# Reshaping a minibinder against a KTSC domain-containing protein

The target was a KTSC domain-containing protein from Gammaproteobacteria.

Target sequence: MTKYRNLNGNSSVAGYEITPYHIDIVFNDNSLYRYDYGVTGQSHVETMKSLALRGWGLCSYIQRFVKKKYAAKSKYLSI

Starting binder: QSPAEELLSKLERTTSPKDIRAFYKILPKYKKRVRGANVAEAGKILDEFADKKLSKFSEDTAAHFFLAMSLVAEDMLSQ

Predicted starting complex, target first:
């Protein structure tokens, strides 16, 4: 799990993991969401990868454009 | 060519003429607000524009424009 840089200082995103076909997001409450090409859509997933790597805008994007479009939700148990 | 310029060029080819014209009226106003801002301020301005200026577009179009605005801001902040 890669730590999100949080360059604007107030994001609820703690970390992310990028694979060719999905991105996993861990929030500060230890919730884990998977966004993939099938459910979320390739354009959204690639945008989220770009924002994650750049370190800002990711949480705002999720809340506005993919809020309910996750493929899976679970608890992140690794610290 | 910067990631912002590359995305804008793609959007000009793939977005309806009505929507791209509307976006190009918004983008200069956003750039004026971001001039001289730090990354935290640029993030707040991006959120404001997403809520007030991008809501009239379809969800997919607004998401593309959101990414374009974030990349434009990043280019400006890296100067």
């Amino acid at each position: 799990m890669t730590k999100y840089r949080n360059l604007n200082g107030n994001s609820s995103v703690a970390g992310y993991e990028i694979t060719p076909y999905h991105i996993d997001i861990v929030f500060n409450d230890n919730s884990l969401y998977r966004y993939d090409y099938g459910v979320t859509g390739q354009s959204h997933v690639e945008t989220m990868k770009s924002l994650a790597l750049r370190g800002w805008g990711l949480c705002s994007y999720i809340q506005r454009f993919v809020k309910k479009k996750y493929a899976a939700k679970s608890k992140y148990l690794s610290i | 060519q910067s990631p912002a310029e590359e995305l804008l060029s793609k959007l000009e080819r793939t977005t309806s003429p009505k929507d791209i014209r509307a976006f190009y009226k918004i983008l200069p106003k956003y750039k004026k607000r971001v001039r001289g801002a730090n990354v935290a301020e640029a993030g707040k301005i991006l959120d404001e524009f997403a809520d007030k200026k991008l809501s009239k577009f379809s969800e997919d179009t607004a998401a593309h424009f959101f990414l374009a605005m974030s990349l434009v801001a990043e280019d400006m902040l890296s100067q």

All structures and effects on binding described here were computed predictions, and none was measured.

## The surfaces around target Y61 and R54

The opening round tried A40L/F66E, and the binder was predicted to bind far worse. Binder A40 had rested against target N8, and F66, on helix 4, against target S60, Y61 and F65. The variant could not be placed reliably. A carboxylate against that largely aromatic surface was probably costly, though the bulkier leucine may have contributed.

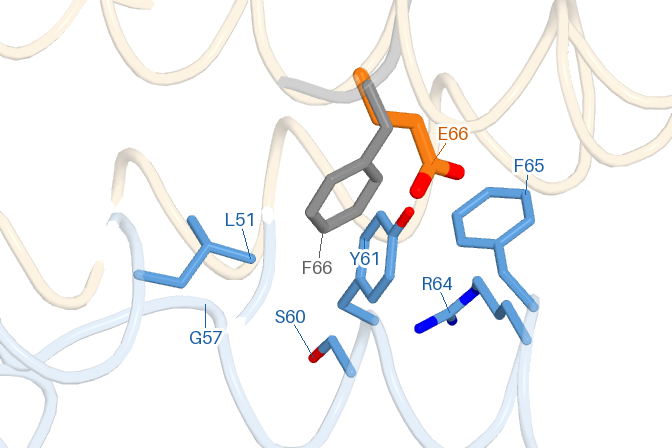
F66E laid onto the earlier pose near target S60, Y61 and F65, with the old side chain gray, the new one orange and target residues blue. In every panel, a dashed line is a polar contact in that particular model; the description keeps to bonds found in a majority of the models.

D60E/E74Q hindered predicted binding. Binder D60 had only grazed target H44, and glutamate there found no steady partner. Binder Q74 lay against target R54 and W56 but lacked the salt bridge E74 had made to R54, while binder S70 lost touch with W56. Removing the charge beside an arginine was one plausible cost.

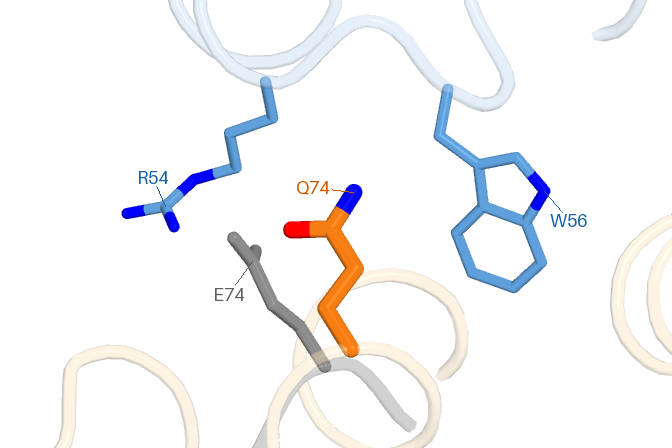
E74Q beside target R54 and W56.

The P3N/A42G variant was modelled as a far weaker binder than the working design, still the starting sequence. Binder P3, on helix 1, had hardly reached target R54, whereas A42, on helix 3, sat against target W56. No dependable pose emerged. Glycine removes a methyl group and tends to loosen helices, making it the likelier culprit.

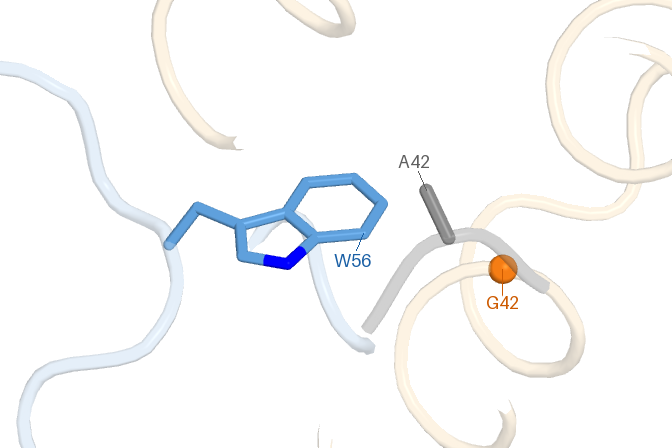
A42G next to target W56.

Computed binding after L71M/E74T was worse than that of the working design. Binder M71 kept the leucine's contact with target R54 and added a backbone hydrogen bond. Binder T74 exchanged the salt bridge to R54 for a hydrogen bond and touched target W56. These additions apparently did not repay the loss of the original side chains.

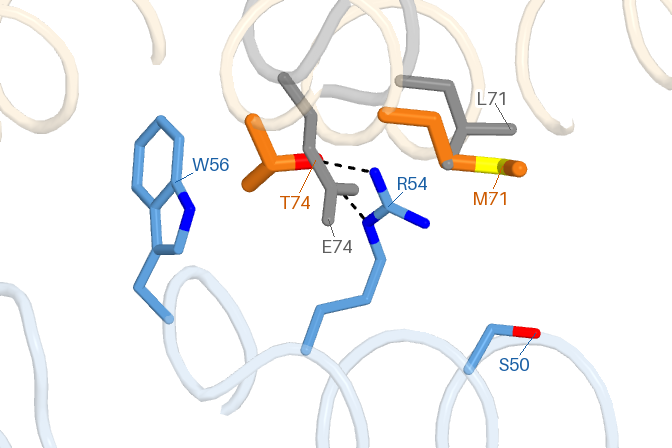
L71M and E74T with target S50, R54 and W56.

With E59D/F66M, the binder was expected to bind far worse, and its placement was uncertain. Binder E59 had touched target F65 and paired with K69, which a shorter aspartate might struggle to reach. Methionine kept binder position 66 hydrophobic but lacked a ring, possibly a poor trade against target Y61 and F65.

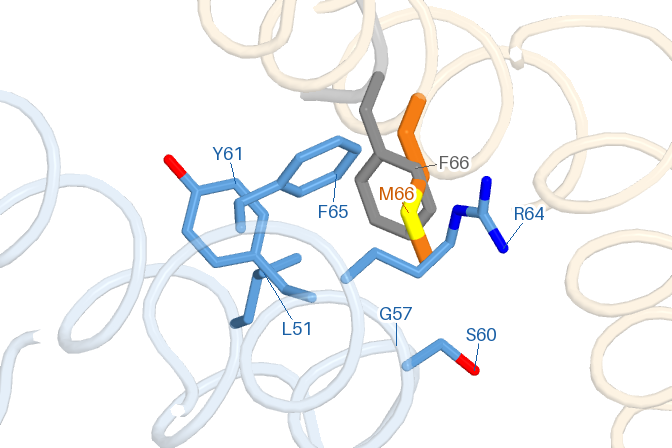
F66M among target S60, Y61, R64 and F65.

## The loop carrying target W56

G43N/E74D helped predicted binding, and this variant became the working design. Binder G43 had merely brushed target W56. Asparagine there packed against target N8 and W56 and hydrogen-bonded to S60 and the G57 backbone. The shorter binder D74 retained the salt bridge to target R54 and added a hydrogen bond to W56, which binder L46 now also touched. An amide suits such a partly polar site, but either replacement could have supplied the gain.

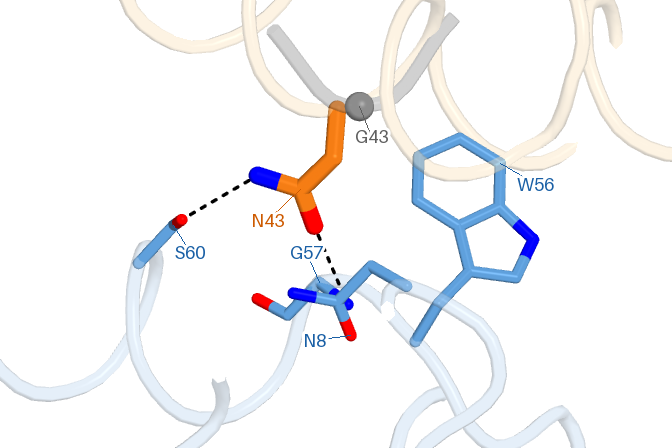
G43N with target N8, W56, G57 and S60.

## The helical face from target T47 to F65

The L67A/L71A variant was predicted to be a far weaker binder than this new working design. On helix 4, binder L67 had covered target T47 and L51, and L71 had leaned on target R54. The alanines gave no trustworthy pose, presumably because too much hydrophobic surface was removed.

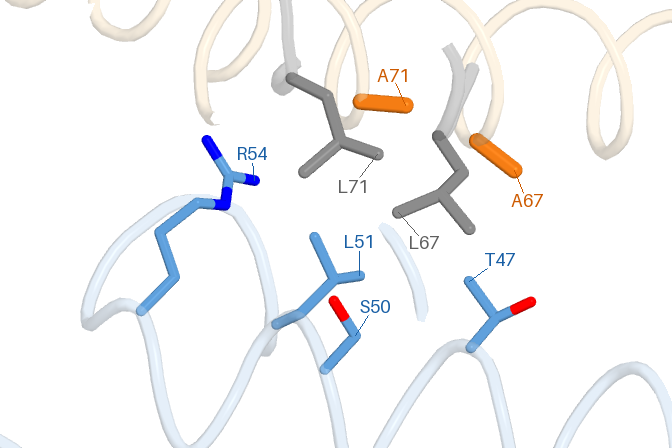
L67A and L71A opposite target T47, S50, L51 and R54.

Modelled binding after A63L/L71F was much worse. Binder A63 had fitted against target Y61 and F65, and leucine also reached H44, while binder F71 only skimmed target L51 and R54. Farther off, binder N43 lost its bond to target G57, and binder L46 left target W56. The extra bulk may have shifted how the helices sat.

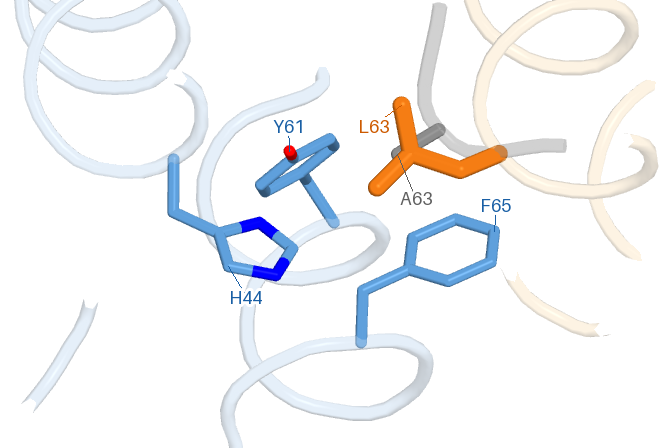
A63L against target H44, Y61 and F65.

Given A63S/L67A, the binder was predicted to bind far less well. Serine preserved the contacts of binder position 63 with target Y61 and F65, but binder A67 scarcely reached target T47 and no longer met L51. Helix 3 also lost contacts, from A40 to target N8 and from N43 to target G57. Underfilling position 67 again looked harmful, although a hydroxyl beside the aromatic rings could also have hurt.

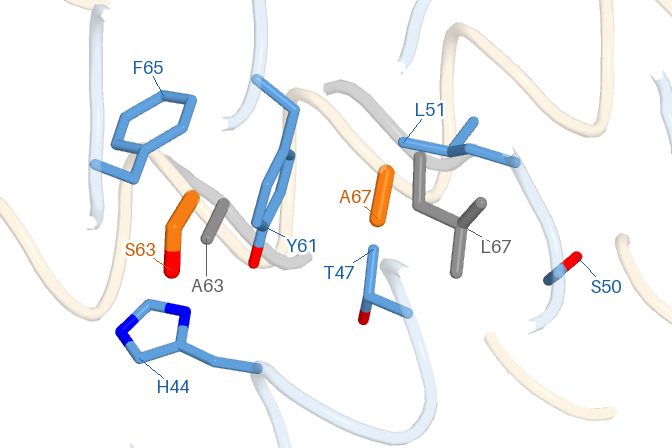
A63S and L67A near target T47, L51, Y61 and F65.

D47E/F66Y strongly hindered computed binding. On helix 3, binder E47 kept the aspartate's hydrogen bond to target S60 but lost its salt bridge to R64. Binder Y66 stayed against target Y61 and F65 and bonded to the G57 backbone, while binder N43 lost its bonds to G57 and S60. The longer side chains may have disturbed this closely spaced polar network.

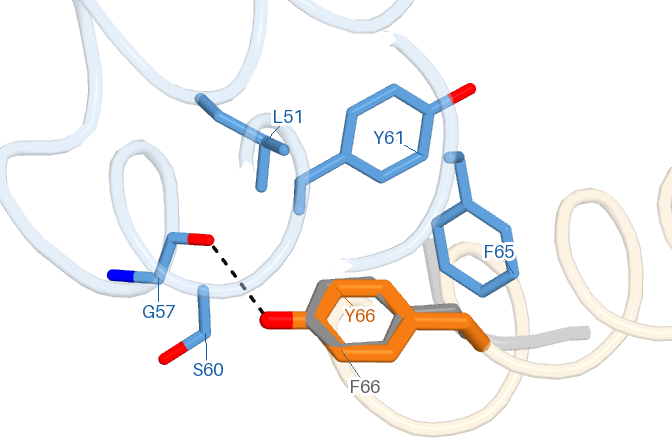
F66Y with target G57, S60, Y61 and F65.

The N43Q/F66Y variant was about level with the working design in predicted binding and was not kept. Binder Q43 reproduced the asparagine's contacts even with Y66 bonded to target G57. Tyrosine was thus tolerable here, casting suspicion on D47E in the previous round, unless glutamine had compensated. Binder D74 lost its salt bridge to target R54 and binder L71 its packing there, as binder S70 gained hydrogen bonds to that arginine, so this ion pair did not appear indispensable.

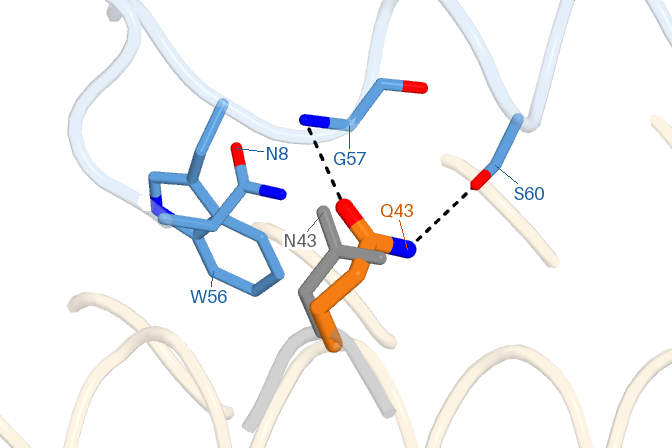
N43Q beside target N8, W56, G57 and S60.

Binding after E59R/F66A was computed to be far worse, and the binder adopted a different pose. Binder R59 lay against target E46, where the glutamate had paired with target K69. Binder A66 held only target F65, having lost S60 and Y61. Both charge reversal and removal of the ring could have unseated helix 4.

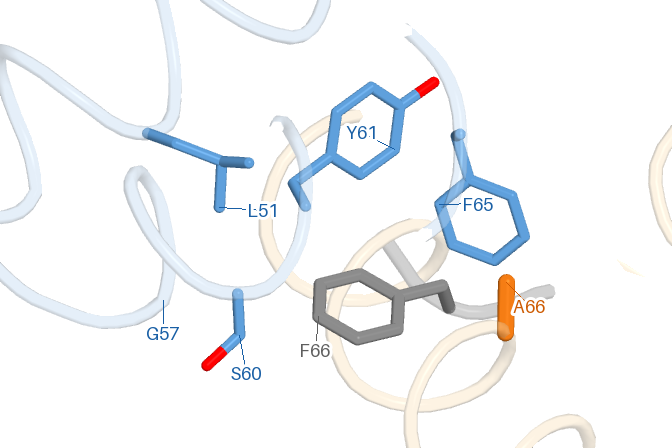
F66A with target L51, S60, Y61 and F65.

## The patch between target L51 and W56, and its flanks

With D60S/D74Y, the binder was expected to bind much more weakly, and no reliable pose was found. Binder D60 had made only glancing contact with target H44, whereas D74 had bridged target R54 and W56. Putting a large neutral ring in place of that small acid seemed the more probable cause.

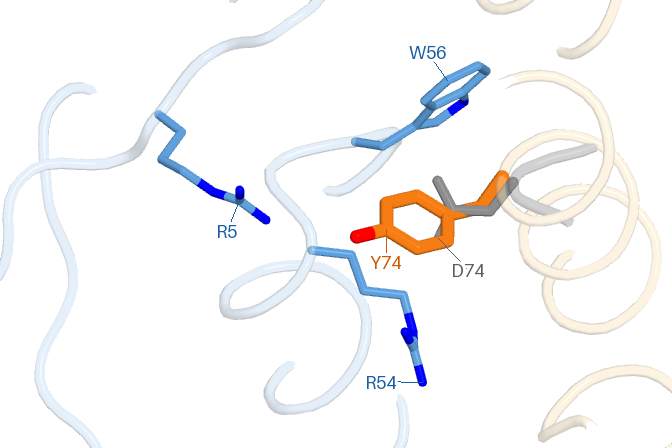
D74Y near target R5, R54 and W56.

L67F/S70V greatly helped predicted binding, and both replacements entered the working design. Binder F67 kept the leucine's contacts with target T47 and L51 and extended to S50. Binder S70 had touched target W56, and valine engaged L51 as well. A nonpolar side chain between a leucine and a tryptophan made chemical sense, though this round could not apportion the credit.

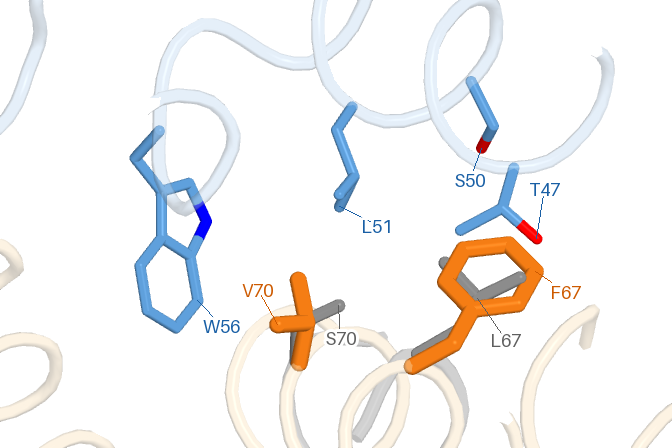
L67F and S70V against target T47, S50, L51 and W56.

The F67V/V70I variant was modelled as a weaker binder than the updated working design. Binder V67 gave up target T47, S50 and L51 and touched Y61 instead. Binder I70 kept the valine's partners and added target G57, but binder L46 came away from target W56. Too little volume at 67, or too much at 70, could explain the decline.

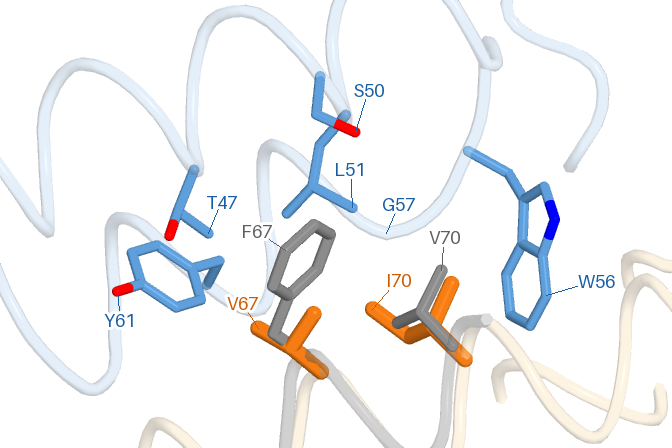
F67V and V70I among target T47, L51, W56, G57 and Y61.

Predicted binding after V39A/D47E fell far below that of the working design, with no credible pose. Binder V39, on helix 3, had nestled against target L7, N8 and W56, and alanine would cover less of those loops. Lengthening binder D47 may again have upset its fit to target S60 and R64.

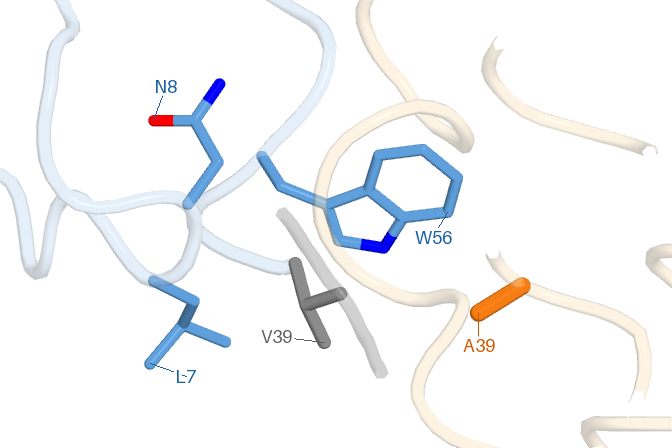
V39A laid onto the earlier pose beside target L7, N8 and W56.

Carrying A50G/V70A, the binder was predicted to bind far worse and could not be docked with confidence. Binder A50 had supported target R64, and V70 had lain against target L51 and W56. Both replacements removed packing surface, and glycine may also have destabilized helix 3.

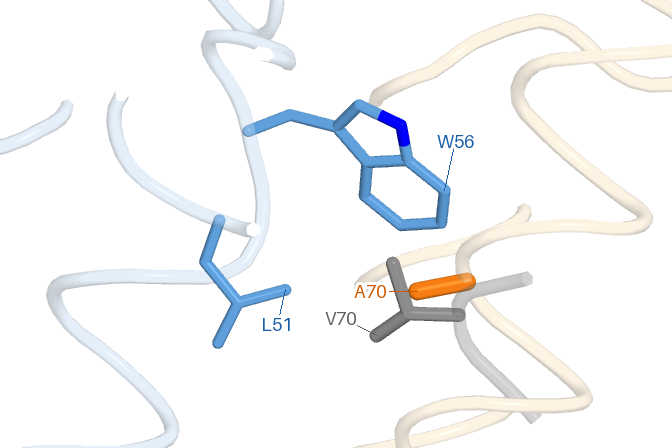
V70A laid onto the earlier pose next to target L51 and W56.

E59S/F67L was roughly neutral for computed binding and was not adopted. Binder S59 gave up the salt bridge to target K69 and only grazed F65, while binder L67 held target T47 and L51 without S50. This suggested that the K69 pairing was dispensable and that S70V had supplied much of the earlier gain, although opposing effects of the two replacements could not be excluded.

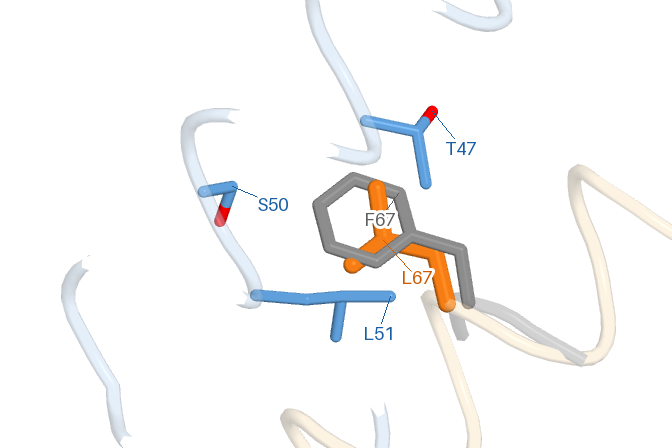
F67L with target T47, S50 and L51.

## The interface as a whole

The best design combined G43N/L67F/S70V/E74D. It had a confidently modelled interface and was predicted to bind far better than the starting binder.

Final binder: QSPAEELLSKLERTTSPKDIRAFYKILPKYKKRVRGANVAEANKILDEFADKKLSKFSEDTAAHFFFAMVLVADDMLSQ

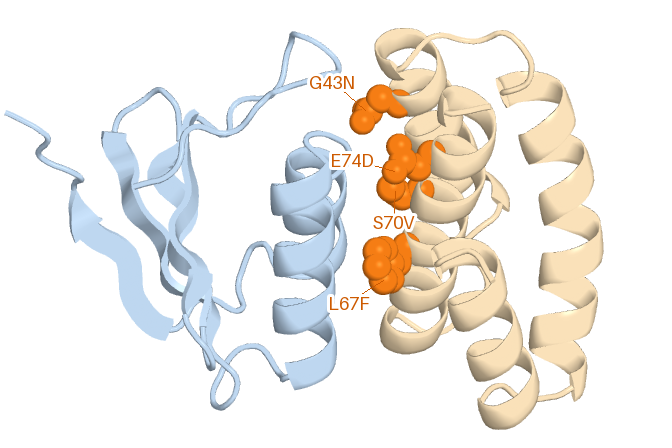
The final complex, with the target pale blue, the binder pale orange and side chains that differ from the start as orange spheres.

The predictions favored a binder that surrounded target W56 with helices 3 and 4. On helix 3, that meant nonpolar V39, A42 and L46, an amide at 43 to meet target N8, W56 and S60, and aspartates at 47 and 51 beside target R64. On helix 4, they favored a small alanine at 63 and an aromatic ring at 66 against target Y61 and F65, phenylalanine or leucine at 67, and valine at 70 between target L51 and W56. Leucine at 71 and a short acid at 74 suited target R54, while the charge at binder position 59 seemed optional.

The predictions disfavored variants that shrank the packing residues, put glycine into helix 3, removed the ring at 66, lengthened D47, or added bulk at 63, 71 or 74. Because every replacement was tried with a partner, these preferences for individual positions remained inferences.